# Recognition of the Buffalo Toll-like Receptor 2 TIR Domain by a Minibinder

Target, the TIR domain of Toll-like receptor 2 from Bubalus bubalis: ICYDAFVSYSEQDSYWVENLMVQELEHFNPPFKLCLHKRDFIPGKWIIDNIIDSIEKSHKTIFVLSENFVKSEWCKYELDFSHFRLFDENNDAAILILLEPIDKKAIPQRFCKLRKIMNTKTYLEWPVDETQQEGFWLNLRAAI

Starting binder, a 64-residue minibinder: QEVQRKRLETPRERRRFERSIPLIRLIARDFVVEYVGDEVVFRFTFGGQPLEIRGRRSELRLRQ

The target site combined aliphatic side chains (Ile47, Ile48, Ile51, Ile52, Ile55) with aromatic ones (Phe6, Phe41, Trp46, Phe63, Tyr77). Its polar residues included His37 and the acids Asp49, Asp53, Glu56, Glu73 and Asp80.

All structures and effects on binding described here came from computation, not experiment. Each mutant was made from, and compared with, the best design so far, called the incumbent.

## Ile24Arg + Leu26Val + Ile27Leu

These mutations altered three aliphatic residues of the binder's helix. None had assignable partners, because the starting design could not be placed reliably on the target. With them, the binder was predicted to rank below the incumbent. Its placement remained uncertain, so no contact explained the loss.

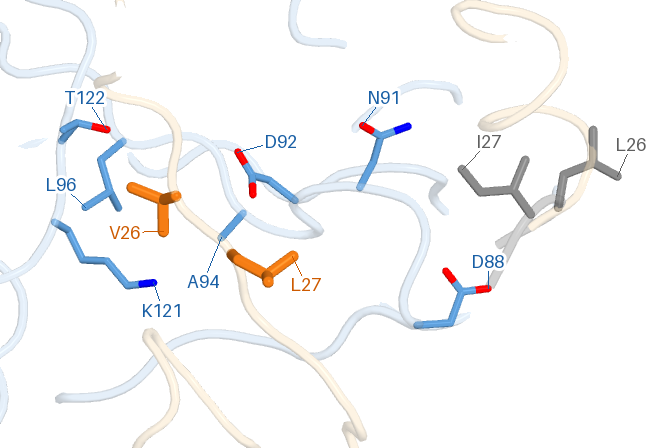
Leu26Val and Ile27Leu near target Asp88, Asn91, Asp92 and Leu96, with the old binder laid onto the new pose, old side chains gray, new ones orange and target residues blue. Dashes in these pictures mark polar contacts in a single prediction; the text follows the consensus of the predictions, so the two can differ.

## Ile27Val

Binder Ile27, still without defined partners, was shortened by one carbon. This left the modelled hold on the target about as it was. No dependable binding mode emerged, and the starting design remained the incumbent.

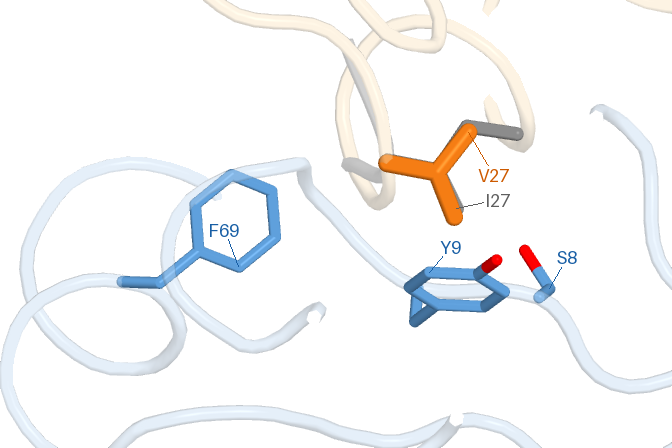
Ile27Val near target Ser8, Tyr9 and Phe69, with the old binder superimposed on the new pose.

## Ser20Arg + Ile24Leu + Ile27Phe

Three helical residues with no established contacts gave way to a cation, an isomer and an aromatic ring, respectively. When the binder took these on, its predicted engagement was impaired. The complex was again poorly defined, and no single mutation could be blamed.

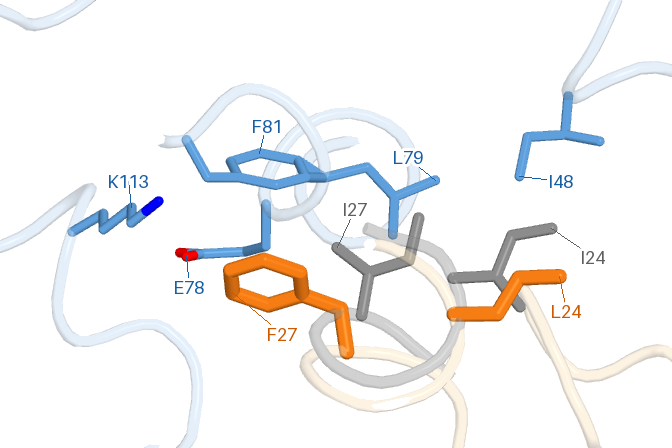
Ile27Phe and Ile24Leu near target Ile48, Leu79 and Phe81, with the old binder superimposed on the new pose.

## Ile27Tyr + Asp30Leu + Leu51Met

This set spanned the binder's helix, the following loop and the fourth strand, all without known partners. The mutant ranked below the incumbent in predicted binding. It too lacked a trustworthy placement, leaving the cause open.

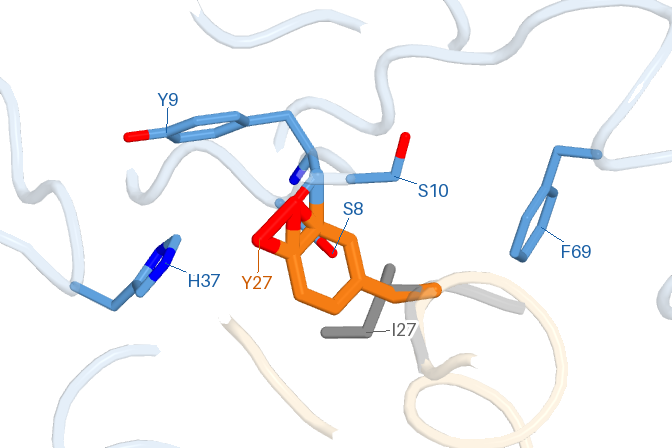
Ile27Tyr near target Ser8, Tyr9, His37 and Phe69, with the old binder superimposed on the new pose.

## Asp30Met

Binder Asp30, a loop residue with no assignable contact, exchanged its carboxylate for a flexible, nonpolar thioether. The mutation left the computed hold far tighter, and this mutant became the incumbent.

The binder now had a credible placement, yet Met30 only grazed target Tyr77. So slight a contact did not explain so large a gain, which may have reflected the settling of the whole binder.

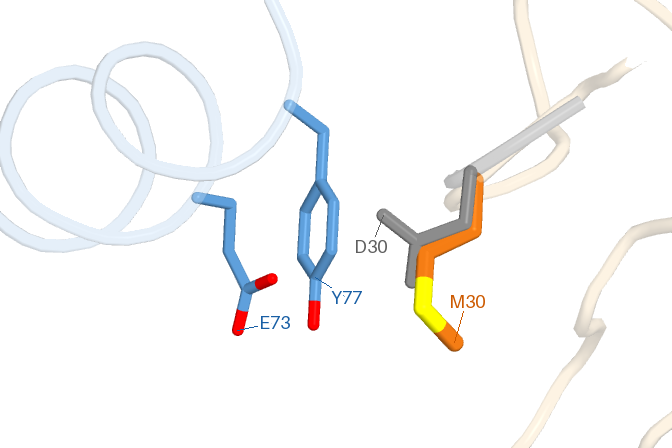
Asp30Met beside target Glu73 and Tyr77.

## Arg29Tyr

In the same binder loop, Arg29 lay against target Phe69 and formed a salt bridge with Glu73. With tyrosine there, predicted engagement was slightly impaired. The ring kept Phe69 and reached target Tyr77, but the ion pair disappeared, and binder Arg25 approached the like charge of target Lys113. The electrostatic costs may have just outweighed the added packing.

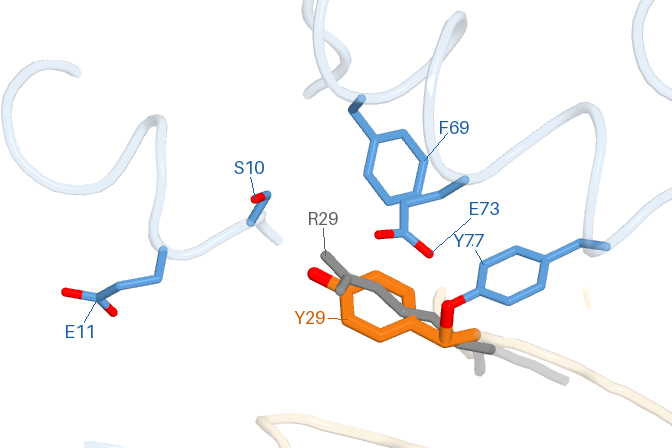
Arg29Tyr beside target Phe69, Glu73 and Tyr77.

## Lys6Tyr

Lys6, in the binder's first strand, rested on target Trp46 and Ile48 and paired with Asp49. With Lys6Tyr, the binder was predicted to rank below the incumbent. Tyrosine retained both nonpolar neighbours but made no bond to Asp49, suggesting that packing alone did not repay the loss of that polar partner.

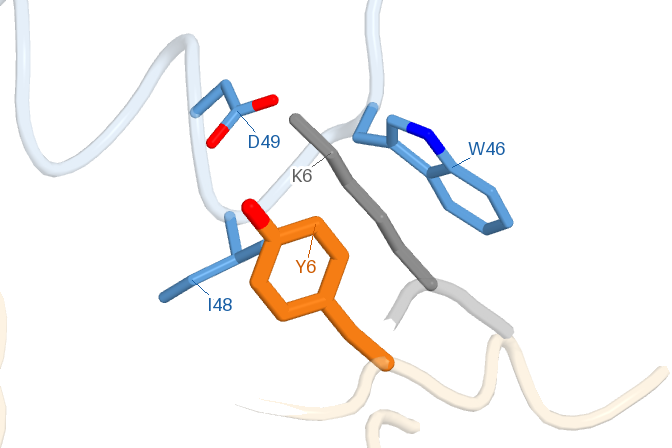
Lys6Tyr beside target Trp46, Ile48 and Asp49.

## Phe46Leu

Phe46, in the binder's third strand, sat among target Phe6, His37, Phe41 and Ile51. Leucine left the modelled hold far looser, and the binder could no longer be positioned with confidence. Hydrophobicity alone was apparently insufficient: this largely aromatic cluster probably required the reach and flat face of the phenyl ring.

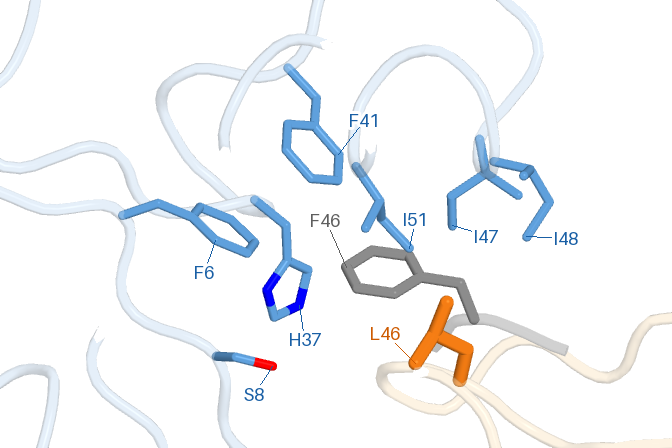
Phe46Leu among target Phe6, His37, Phe41 and Ile51.

## Phe17Tyr

Phe17 of the binder's helix touched target Ile48 and Ile52. When it acquired the hydroxyl of tyrosine, predicted engagement was severely impaired. No reliable complex remained to inspect, but a polar group facing two isoleucines would plausibly have shed water without gaining a hydrogen bond.

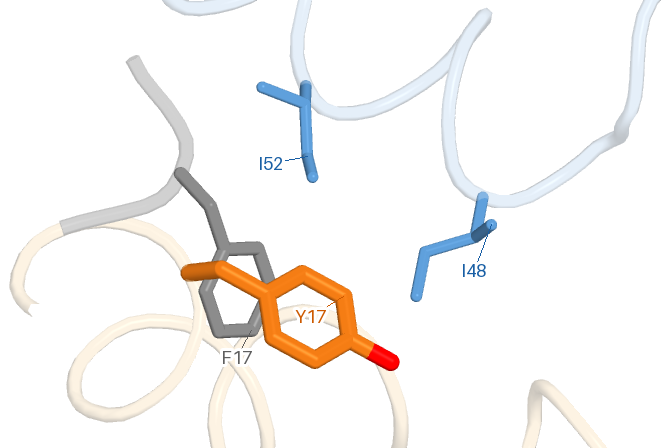
Phe17Tyr beside target Ile48 and Ile52.

## Ile21Leu

Binder Ile21, also helical, made only glancing contact with target Leu86. With leucine, the binder ranked slightly above the incumbent in predicted binding, and the mutation was carried forward with Met30.

Leu21 met Leu86 more fully and binder Ile27 gained target Ile55, although binder Lys6 and Phe46 each gave up some packing. Moving the branch point away from the backbone may have improved the helix's fit.

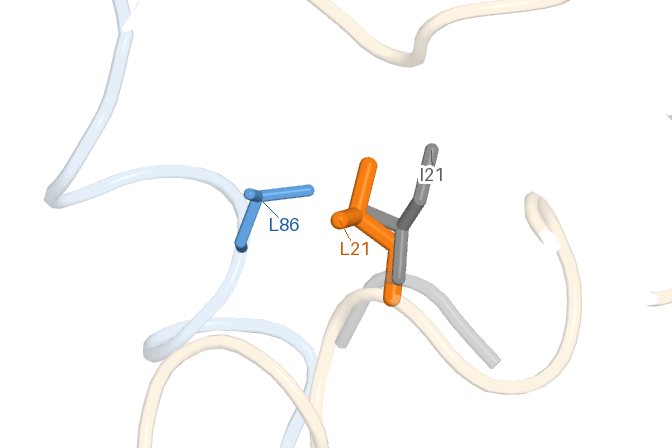
Ile21Leu beside target Leu86.

## Pro22Arg

Pro22, within the binder's helix, skimmed target Leu86, Glu89 and Asn91. Arginine left the computed hold essentially unchanged and was not retained. It formed a salt bridge with target Asp88 and leaned on Phe84, but binder Leu21, Leu26 and Ile27 lost earlier hydrophobic partners. Gains and losses seemingly cancelled.

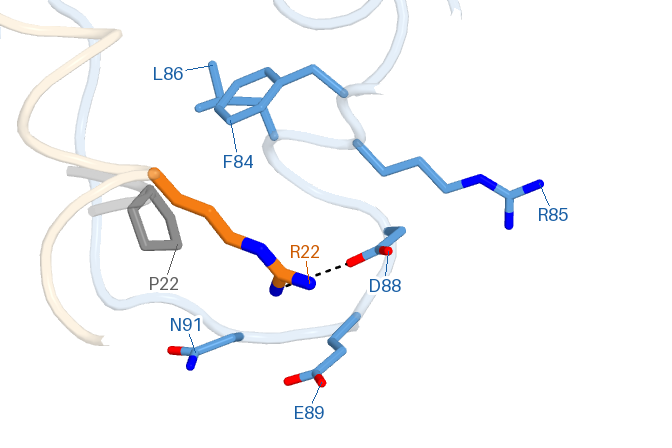
Pro22Arg near target Phe84, Leu86, Asp88 and Glu89.

## Pro22Gly + Leu23Thr + Arg63Leu

Besides the lightly engaged Pro22, this mutant replaced binder Leu23, which contacted target Ile55, Thr61, Phe63 and Asn91, and binder Arg63, a loop residue paired with target Glu89. Predicted engagement was preserved, and the incumbent stood.

Thr23 kept Ile55 and Thr61 and hydrogen-bonded to target Asp92, while Leu63 found target Phe84 and Gly22 remained marginal. The new interactions may have offset those surrendered.

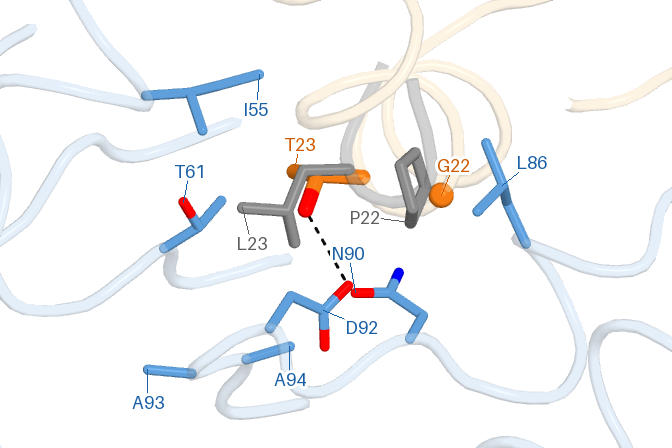
Leu23Thr and Pro22Gly near target Ile55, Thr61, Asn90 and Asp92.

## Lys6Tyr in the Leu21 background

In the current incumbent, binder Lys6 touched target Trp46 and bridged to Asp49, but no longer reached Ile48. With tyrosine, the binder was again predicted to rank lower. The ring recovered Ile48 without bonding to Asp49, and binder Arg19 lost its salt bridge to target Glu56. Forfeited ion pairs were a likely cause.

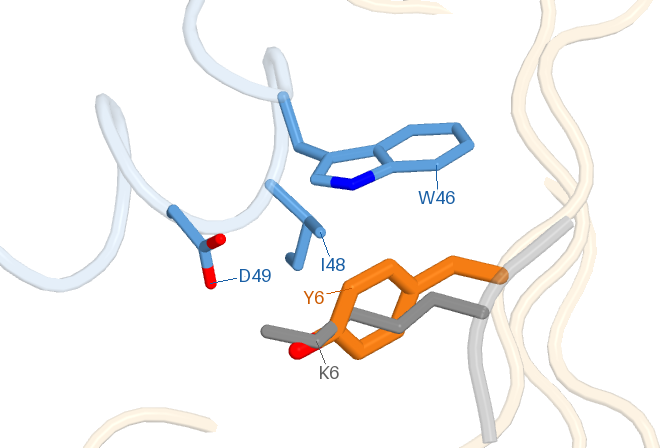
Lys6Tyr with target Trp46, Ile48 and Asp49.

## Met30Asp

Binder Met30, now lying against target Tyr77, reverted to the original aspartate. The reversion left the modelled hold about as it was, and methionine stayed.

Asp30 came near the like charge of target Glu73 but formed a possibly compensating salt bridge with Lys76. Despite its earlier large effect, methionine was dispensable once Leu21 was present, so its value appeared to depend on the background.

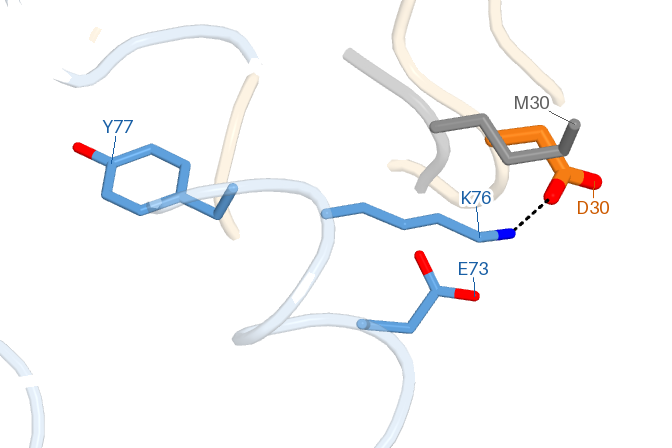
Met30Asp beside target Glu73, Lys76 and Tyr77.

## Ile27Asn

Ile27 of the binder's helix nestled among target Phe6, Ile55 and Phe63. When the binder took on asparagine, its predicted engagement was greatly impaired.

The binder shifted, with Asn27 hydrogen-bonding to target Ser8 and the backbone of Tyr9 and Ser10, and binder Gln4 losing target Trp46 and Ile47. The amide probably suited the nonpolar patch poorly, and its new bonds did not make up for the disruption.

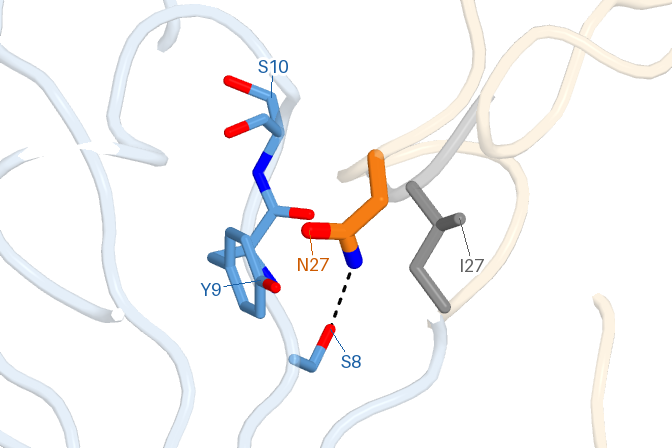
Ile27Asn near target Ser8, Tyr9 and Ser10, with the old binder superimposed on the new pose.

## Gln64Arg

The binder's C-terminal Gln64 only brushed target Arg85. With arginine, the binder ranked alongside the incumbent in predicted binding and did not replace it. Arg64 paired with target Asp88, but a salt bridge at a presumably mobile chain end may have been worth little.

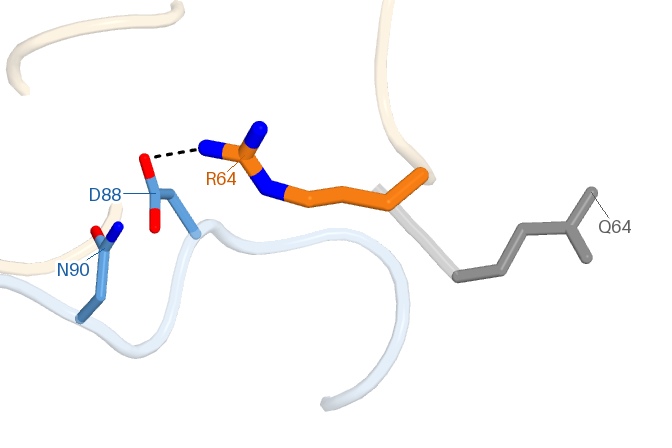
Gln64Arg near target Asp88 and Asn90, with the old binder superimposed on the new pose.

## Leu23Tyr + Arg25Ala + Met30Asp

Binder Leu23 contacted the patch around target Ile55 and Phe63, Arg25 hydrogen-bonded to the backbone of target His83, and Met30 rested on target Tyr77. Replacing all three left the computed hold looser.

Tyr23 kept much of the packing and bonded to target Asn91. Ala25 touched target Phe81 and Phe84 but lacked the hydrogen bond, Asp30 lay near target Glu73, and binder Ile27 lost target Phe6 and Ile55. Because Met30Asp alone had been neutral, the loss probably involved the helical mutations or the combination.

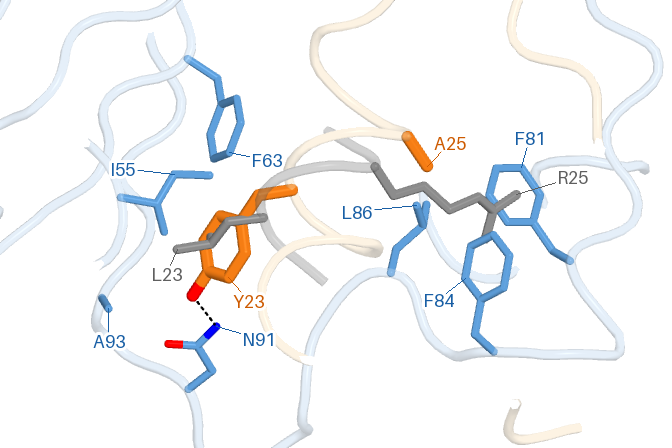
Leu23Tyr and Arg25Ala among target Ile55, Phe63, Phe81, Phe84 and Asn91.

## Lys6Tyr + Ser20Asn + Gly47Asp

Binder Lys6 engaged target Trp46 and Asp49, helical Ser20 touched target Ile52 and Ile55, and the binder's loop residue Gly47 had no lasting partner. With all three mutated, predicted engagement was slightly enhanced, and the mutant became the incumbent.

This time Tyr6 hydrogen-bonded to target Asp49 while lying against Trp46 and Ile48. Asn20 kept both isoleucines and bonded to target Glu56, and Asp47 bonded to target His37. Binder Phe17 and Leu23 lost some packing, and Met30 traded target Tyr77 for a backbone hydrogen bond to Glu73. Since Lys6Tyr alone had twice ranked lower, its companions probably either offset its cost or helped it reach Asp49, but their contributions were not separated.

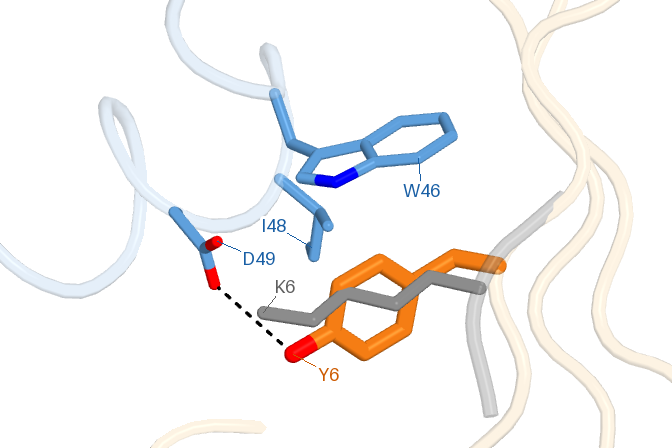
Lys6Tyr alongside target Trp46, Ile48 and Asp49.

## The resulting design

The best design overall carried Lys6Tyr + Ser20Asn + Ile21Leu + Asp30Met + Gly47Asp. It ranked far above the start in predicted binding, with a confidently modelled interface.

Its sequence: QEVQRYRLETPRERRRFERNLPLIRLIARMFVVEYVGDEVVFRFTFDGQPLEIRGRRSELRLRQ

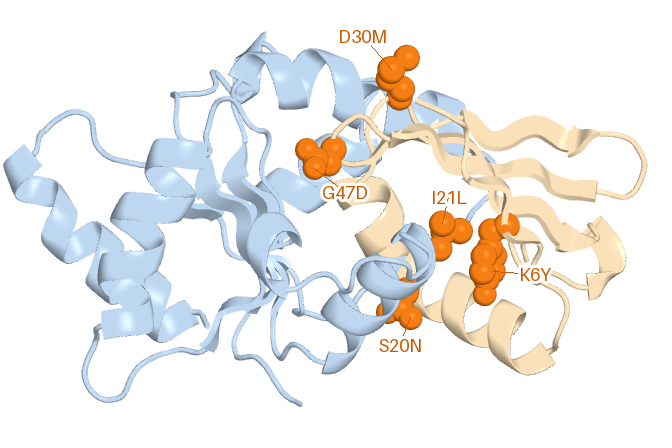
The whole final complex, with the target pale blue, the binder pale orange and side chains that differ from the start as orange spheres.

## What the target favored

The predictions favored, above all, well-fitted nonpolar side chains. Binder position 46 called for phenylalanine against target His37, Phe41 and Ile51, and position 27 for an aliphatic residue such as isoleucine against target Phe6, Ile55 and Phe63. At position 17, phenylalanine was strongly preferred to tyrosine, although it was not among the final model's main contacts. Binder Leu23, Ile24 and Leu26 extended the hydrophobic face.

Around this core, the predictions favored polar partners for the target's acids. Position 6 did best when it bonded to target Asp49, whether as lysine or as tyrosine accompanied by binder Asn20 and Asp47. In the final model, binder Arg16 paired with target Asp53 and Glu56, Arg19 with target Glu56, and Arg25 with target Asp80. Leucine was slightly preferred at binder position 21 and arginine at 29, while position 30 accepted methionine or aspartate once Leu21 was present.

New salt bridges to target Asp88 brought no net predicted benefit. The changes to avoid were shrinking binder Phe46, introducing polarity at positions 17 or 27, and trading an existing salt bridge for aromatic packing alone.